User: What surface does this antibody Fv cover on its target, a type II toxin-antitoxin HicA family toxin from Pseudomonadota?

Target: MKYCTAKEIDCLVKQLIRQGWSFQKGRKHGRLSAPTGQPTLTVPCSPSDRRAFLNFRRDVRHSFRQAPS

Starting Fv: VH: QVQLVQSGAEVKKPGSSVKVSCKASGGSFSNYASHWVRQAPGQGLEYLGYIIPRNGDTNYNEKFKGRVTITADKSTSTAYMELSSLRSEDTAVYYCARPSDILSPGSLYYWGQGTMVTVSS VL: DVVMTQSPLSLPVTLGQPASISCRSSQSGDPELLLERFYWFQQRPGQSPRRLIYKGSNRDSGVPDRFSGSGSGTDFTLKISRVEAEDVGVYYCMQDFDDSLTFGQGTKLEIK

A model of the two together, with the target as the first chain:
């Protein structure tokens, strides 16, 4: 299943889903939720510029710092 | 805490099929991909594919596409790998594996004990 | 398709001496993403594989600190600062990218 038209974002999303995150599709964005429901991430479906990957990668890294463990 | 327990060793004839099971305990089954990896005697690890039990999504290594089928039964927390049209080259130990429960650490942390499948005439 | 190339394939080492295993990925892409999807596994004789290193450099719980991983671009290294008898086995690199999980050929570490 394809979650984003940008390949590098799609690959990150697929990795998270395999690791227990769930995906909920929206109109222009999807939402990833950690296995416990939080944290969550916004996934652009059809991003128009290369900064989207860098922003998403940053968001993924920040989400790991906010998770209880 | 998470344990993956696989079905016992099998001896099969060429042209037949084998179905190996992997029962998970001690953690969530539905959310985490169940991966399958094999190892022929004296050889390296070879990836077969995965299933996500929550939605049934699968992905297979192209080398095995058409011969491998991976399924899951959420009610028993068990994943299955079926390989058809067996050849002597399919003789291997078959492993199941899954990611860690810990947020962020990535793939293939928990491993089953392996299932020896021997294909001989 | 992705190819993971390990060297050496056979590594005899004297107890207490360092060991180094290299792995090169044919996968192109963002260097930080490639590193974040890079793993090392140990397989002791007769056992299932055991994950040692995730995200290129992070040791899993229970892995001794004599093991270290590093990487730059497509080149990755596992180092053992002082080899012990329990380190005998085969070491595999692996990269998890674009639904493709690819292992290296393995490096057999032996005590000489």
């Amino acid at each position: 299943m394809k979650y984003c038209t940008a390949k590098e974002i799609d690959c990150l999303v697929k990795q998270l889903i395999r690791q227990g995150w769930s995906f909920q599709k929206g109109r222009k964005h999807g939402r990833l939720s950690a296995p416990t429901g939080q944290p969550t991430l916004t996934v652009p479906c059809s991003p128009s510029d290369r900064r989207a990957f860098l922003n998403f990668r940053r968001d993924v890294r920040h989400s790991f710092r906010q998770a209880p463990s | 805490q998470v344990q993956l327990v696989q079905s016992g060793a099998e001896v099969k004839k060429p042209g037949s099929s084998v179905k190996v099971s992997c029962k998970a305990s001690g953690g969530s089954f539905s959310n985490y991909a169940s991966h399958w990896v094999r190892q022929a005697p004296g050889q390296g690890l070879e990836y077969l594919g995965y299933i996500i039990p929550r939605n049934g999504d699968t992905n297979y290594n192209e080398k095995f596409k058409g011969r491998v089928t991976i399924t899951a039964d959420k009610s028993t927390s068990t994943a299955y790998m079926e390989l058809s049209s067996l050849r002597s080259e399919d003789t291997a130990v078959y492993y199941c594996a899954r990611p860690s429960d810990i947020l962020s650490p990535g793939s293939l942390y928990y491993w089953g004990q392996g299932t020896m499948v021997t294909v001989s005439s | 398709d992705v190819v993971m190339t390990q060297s050496p394939l056979s590594l005899p080492v004297t107890l207490g001496q360092p060991a180094s295993i290299s792995c090169r990925s044919s996968q192109s892409g963002d260097p930080e993403l490639l590193l974040e999807r890079f793993y090392w596994f140990q397989q002791r004789p007769g056992q299932s594989p055991r994950r040692l290193i995730y995200k290129g450099s992070n040791r899993d719980s229970g892995v001794p600190d004599r093991f270290s991983g590093s990487g730059s671009g497509t080149d990755f290294t596992l180092k053992i600062s002082r080899v012990e008898a329990e380190d005998v086995g085969v070491y595999y690199c692996m990269q998890d990218f674009d639904d493709s999980l690819t292992f290296g050929q393995g490096t057999k570490l032996e005590i000489k």

Reply: It covers a largely helical face rich in basic residues, including K14, R18, R57 and R61, plus neighbouring loops. All structures and outcomes here are predictions, untested by experiment. Binder residues are marked HC (heavy chain) or LC (light chain), and unmarked residues are the target's. Numbering is sequential along each chain. Each mutant is built on the best design so far, the reference.

User: Would HC L103I with LC D30S bind less well than the start?

Reply: No, it is predicted to bind about as well. HC I103 loses the packing on W21, F64 and A67, while LC S30 hydrogen-bonds to E8 but gives up a salt bridge to R57. New contacts with P35 and Q19 may compensate. The reference stays.

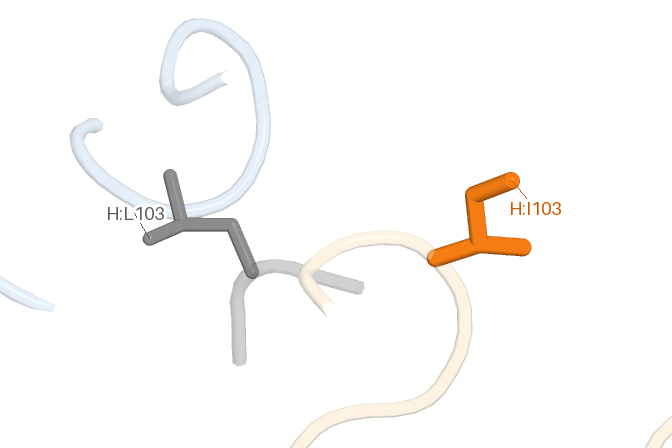
HC L103I, old side chain gray and new orange, with no target residue (otherwise blue) near enough to draw. Dashes in these pictures mark polar contacts in a single prediction; the description keeps to bonds found in a majority of the models.

User: Is HC L103M, HC G106H and LC D96Y a stronger or weaker combination?

Reply: Far weaker, by prediction. Tyrosine cannot keep the salt bridge from LC D96 to R18, and histidine may crowd Q19, but no reliable pose confirms either cause.

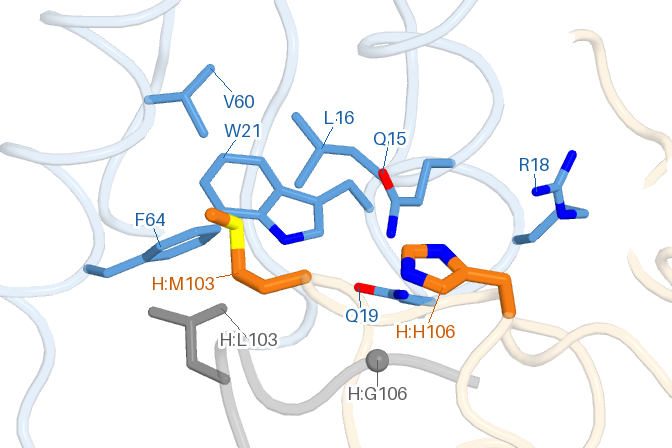
HC L103M and HC G106H, overlaid on the earlier pose near Q19, W21 and F64.

User: Does HC Y50Q with LC E32Y enhance affinity?

Reply: No, predicted affinity is diminished. The swaps remove a ring lying against R18 and an acid paired with R57 and R61. Where the replacements sit is uncertain.

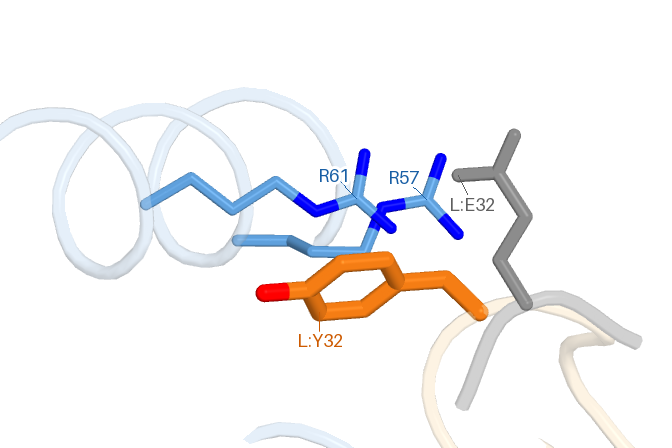
LC E32Y, overlaid on the earlier pose beside R57 and R61.

User: Is HC G106S with LC D96G an improvement or a regression?

Reply: A large predicted regression, without a dependable structure. R18 again loses its partner LC D96, though giving HC G106 a side chain could also hurt.

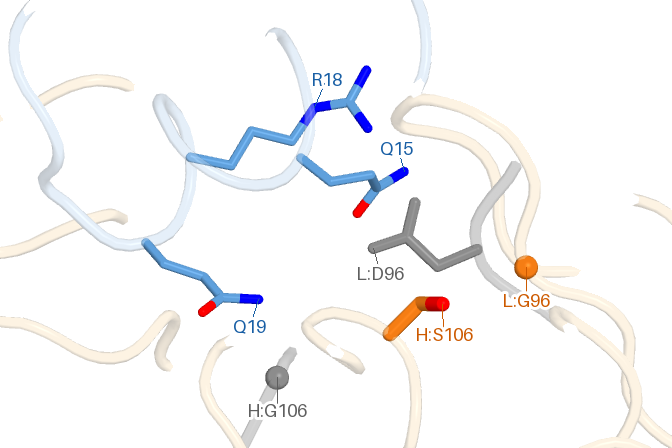
LC D96G and HC G106S with Q15, R18 and Q19.

User: Do HC H35S, HC R54T and LC D99Q make binding tighter or looser?

Reply: Much looser in the model, which leaves the pose unresolved. In the reference, LC D99 pairs with K14 and R18, HC R54 hydrogen-bonds to the W21 backbone, and HC H35 grazes R18. Lost charge pairing is one plausible cost.

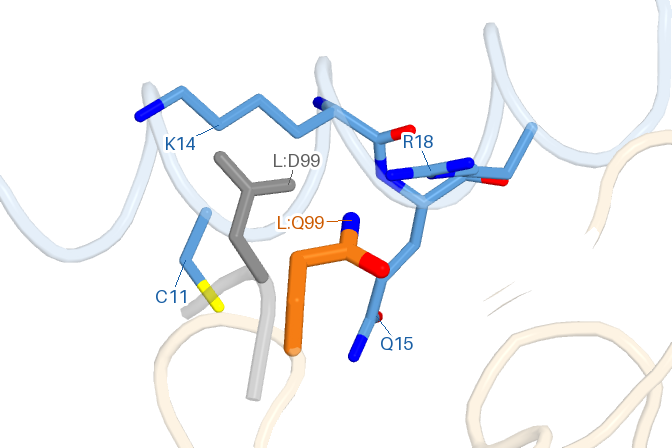
LC D99Q with C11, K14, Q15 and R18.

User: Would HC R54M, LC R37H and LC D99E bind less well?

Reply: Yes, less well, as modelled. The acid survives, but both arginines that hydrogen-bond to target backbone, at W21 and C11, are gone. The new contacts cannot be placed reliably.

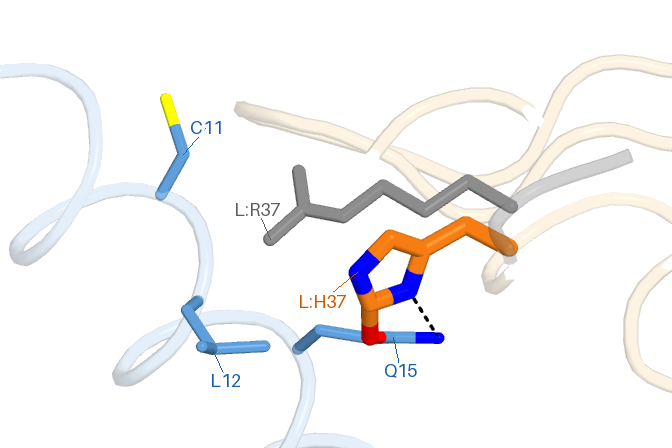
LC R37H with C11, L12 and Q15.

User: Is HC L103H with LC S100G stronger or weaker?

Reply: Stronger, by prediction, and this mutant becomes the reference. Neither new residue touches the target steadily. HC I52 gains packing on R18 and LC R37 loses its bond to the C11 backbone, which hardly explains the gain.

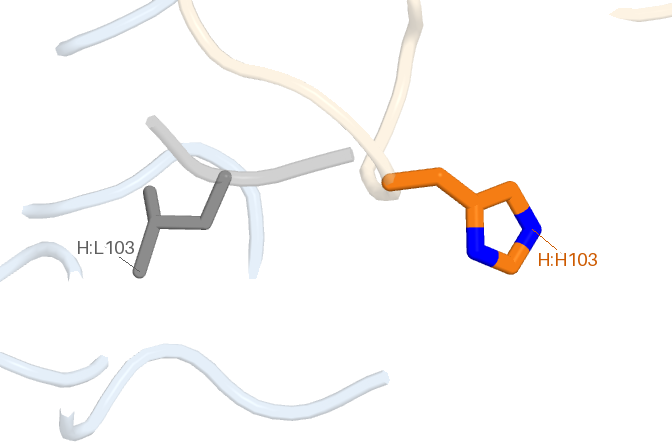
HC L103H, with no target residue near enough to draw.

User: Does LC L33F with LC D96N enhance affinity?

Reply: No, computed affinity falls sharply, and no clear pose emerges. Asparagine keeps aspartate's size but lacks the charge that suits R18. Phenylalanine may also be too bulky where leucine fits against L12 and F53 in the starting design.

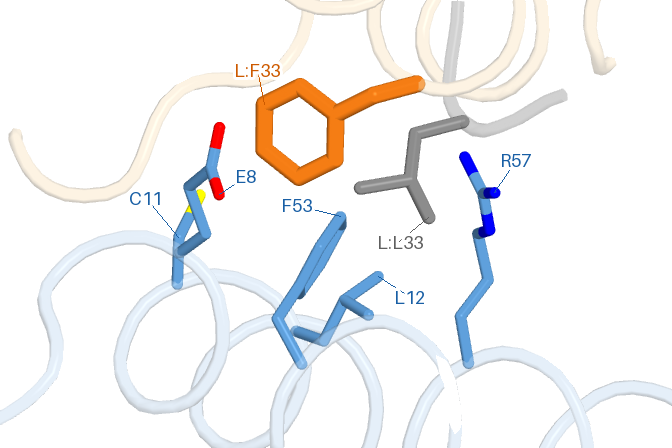
LC L33F with E8, L12, F53 and R57.

User: Is HC P105H with LC G100S an improvement or a regression?

Reply: Neither; predicted binding is on par, so the reference stays. HC H105 loses proline's contact with F64, but HC H103 and HC S104 now pack there, perhaps compensating. LC position 100 still makes no steady contact.

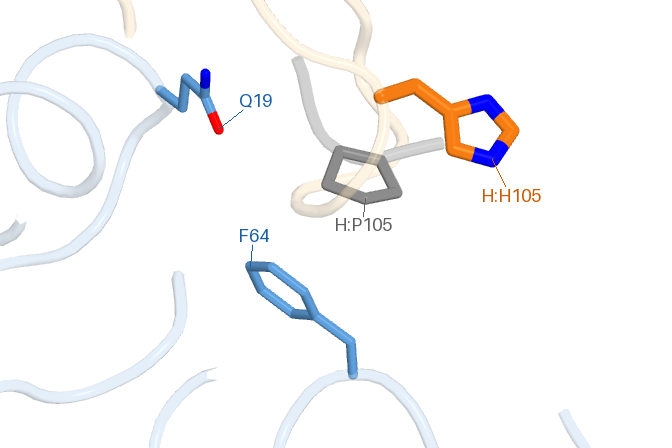
HC P105H with Q19 and F64.

User: Is HC N31R with LC D96L tighter or looser?

Reply: Far looser, according to the prediction. HC N31 only brushes I17 and G20, so losing the LC D96 salt bridge to R18 seems the likelier cause, although the mutant's placement is uncertain.

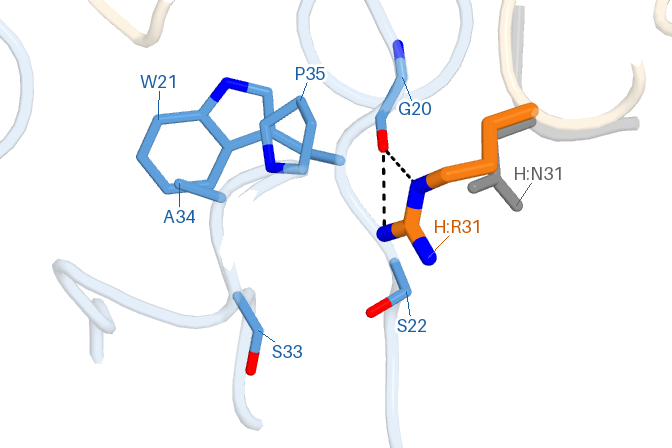
HC N31R with G20, W21, S22 and P35.

User: Would HC H103L, LC E36D and LC F38L bind less well?

Reply: No, about as well in the model, and the reference is unchanged. The shorter LC D36 forms a salt bridge with R61, HC L103 skims the patch around W21 and F64, and LC position 38 still has no steady contact.

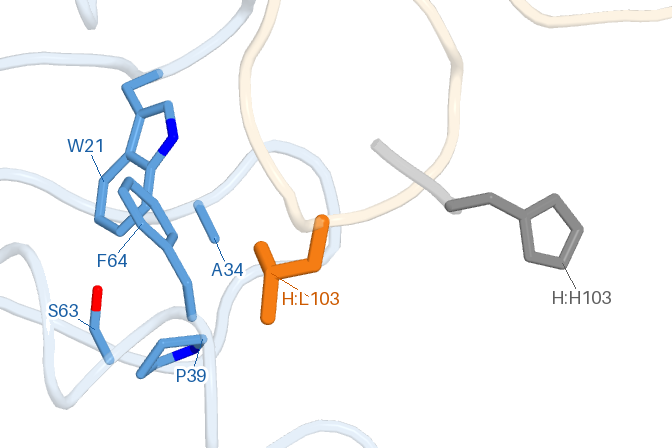
HC H103L with W21, A34, P39, S63 and F64.

User: Is HC R54Y with LC Y39V stronger or weaker?

Reply: Weaker, as computed, with no trustworthy pose. Tyrosine may fail to reproduce arginine's bond to the W21 backbone, and valine removes a ring lightly touching Q15 and Q19.

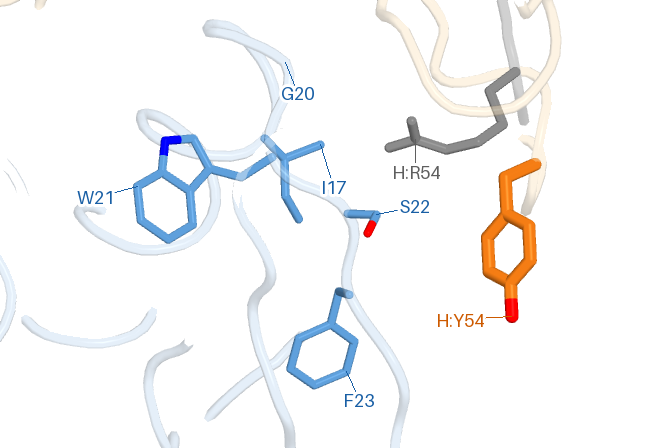
HC R54Y with G20, W21 and S22.

User: Does HC Y50F with LC E32D enhance affinity?

Reply: No, it is expected to diminish. The ring against R18 loses its hydroxyl, and the acid serving R57 and R61 gets shorter. Exact reach or polarity may matter, though the resulting geometry is unclear.

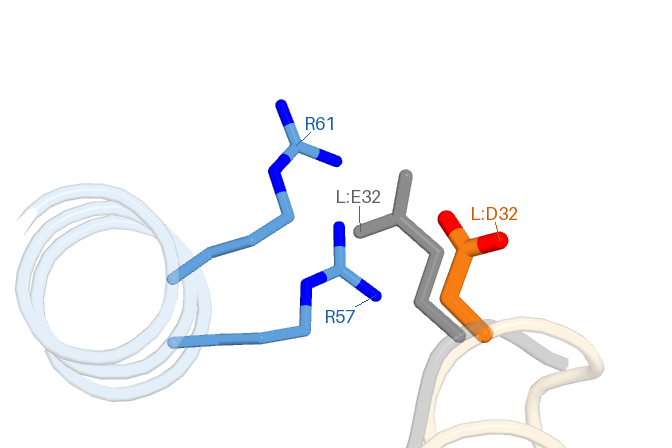
LC E32D, overlaid on the earlier pose beside R57 and R61.

User: Is HC Y32E with HC G106S an improvement or a regression?

Reply: A large computed regression. In the reference, HC Y32 rests on Q19 and G20, and the HC G106 backbone hydrogen-bonds to Q19. Either swap could disturb that fit, but no reliable structure shows how.

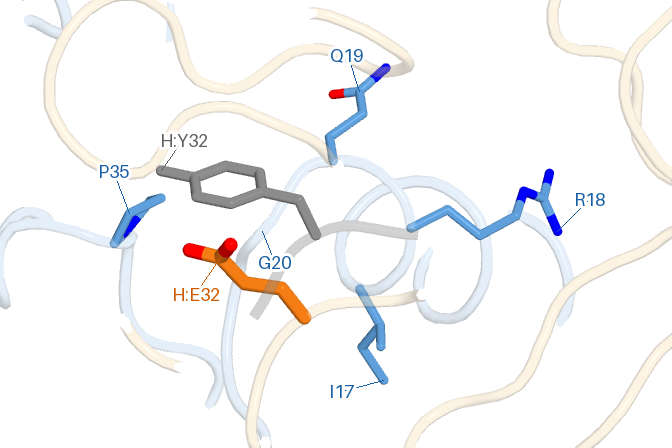
HC Y32E with Q19, G20 and P35.

User: Do HC H103L, LC G29L and LC R37L make binding tighter or looser?

Reply: Far tighter, by prediction, making this the reference. HC L103 packs against R65 and forms a backbone hydrogen bond with Q66, and LC L29 reaches K7; neither predecessor has a steady contact. LC L37 lies against Q15, replacing arginine's hydrogen bond there and its packing on C11. The pose shifts, moving the HC A33 backbone bond from R18 to Q19. Removing a positive charge near a basic face may help, but no swap can be credited alone.

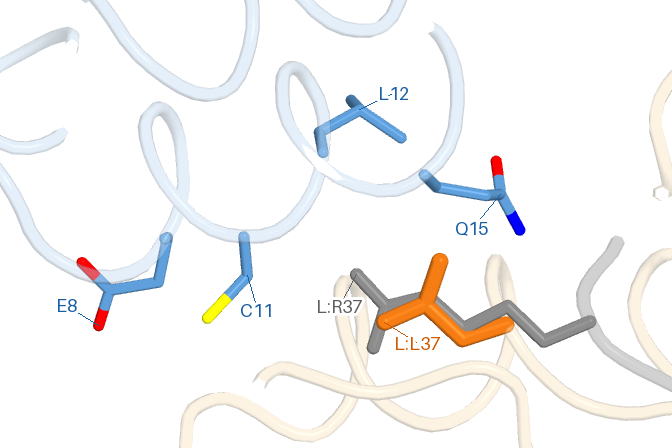
LC R37L with E8, C11, L12 and Q15.

User: Would HC P99N, LC L37T and LC S57Q bind less well?

Reply: Yes, far less well, as modelled. HC N99 stays against Q19 and adds a bond to the R18 backbone, but the smaller LC T37 scarcely reaches Q15. LC position 57 has no steady contact either way. The pose shifts and HC A33 returns to R18, possibly undoing a favorable alignment.

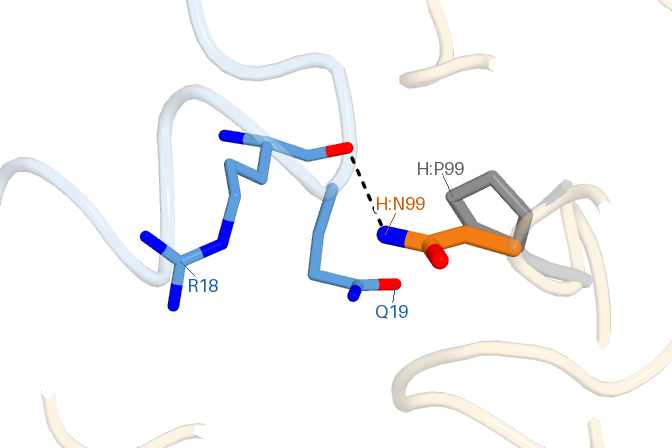
HC P99N with R18 and Q19.

User: Is HC P105V, HC G106Y and LC D98Y a stronger or weaker combination?

Reply: Much weaker in the prediction. LC Y98 packs against K7 but forfeits aspartate's salt bridges to K7 and K14. The HC swaps lose proline's packing on F64 and glycine's backbone bond to Q19, and the pose shifts. Any of these could contribute.

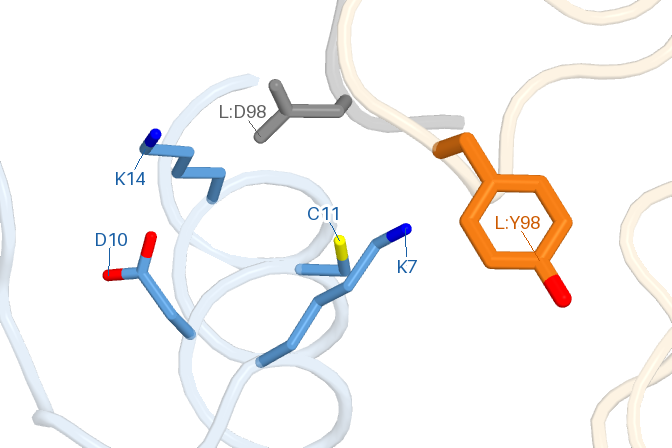
LC D98Y with K7, D10, C11 and K14.

User: Does HC G106V with LC F97V enhance affinity?

Reply: No, predicted affinity is greatly diminished. LC V97 keeps the backbone bond to R18 but loses the ring's packing on C11. Q19 loses its bonds to both HC G106 and HC A33, and a new one from HC S107 apparently cannot compensate.

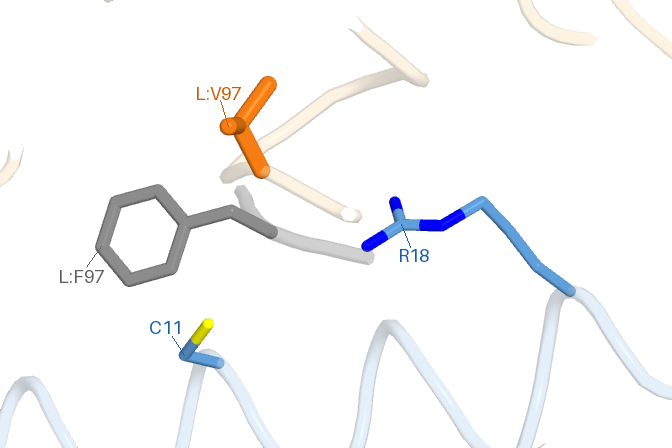
LC F97V with C11 and R18.

User: Which design is best overall, and what does this target want?

Reply: The best carries LC G29L, LC R37L and LC S100G, with HC L103 restored, and is predicted to bind far better than the start.

Final Fv: VH: QVQLVQSGAEVKKPGSSVKVSCKASGGSFSNYASHWVRQAPGQGLEYLGYIIPRNGDTNYNEKFKGRVTITADKSTSTAYMELSSLRSEDTAVYYCARPSDILSPGSLYYWGQGTMVTVSS VL: DVVMTQSPLSLPVTLGQPASISCRSSQSLDPELLLELFYWFQQRPGQSPRRLIYKGSNRDSGVPDRFSGSGSGTDFTLKISRVEAEDVGVYYCMQDFDDGLTFGQGTKLEIK

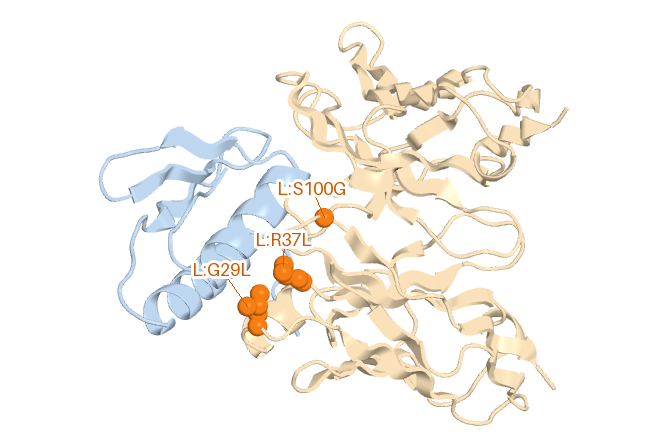
The final complex, target pale blue and binder pale orange, with side chains that differ from the start as orange spheres.

The predictions favor acids facing the target's basic residues: LC D96 at R18, LC D98 at K7 and K14, LC E32 at R57, and LC E36 at R61, where aspartate also appears tolerated. Around these they favor hydrophobic packing, with LC L29 on K7, LC L33 on F53, LC L37 on Q15, LC F97 on C11, HC Y50 on R18 and HC L103 on R65. The backbones of HC A33 and HC G106 hold Q19, while HC R54 bonds to the G20 backbone.

They argue most consistently against removing the charge of LC D96 or adding a side chain at HC G106, since every such mutant fares far worse. Mutants replacing HC R54, LC D99, or HC Y50 together with LC E32 also lose ground. Because the swaps always come in groups, each single-position preference remains an inference.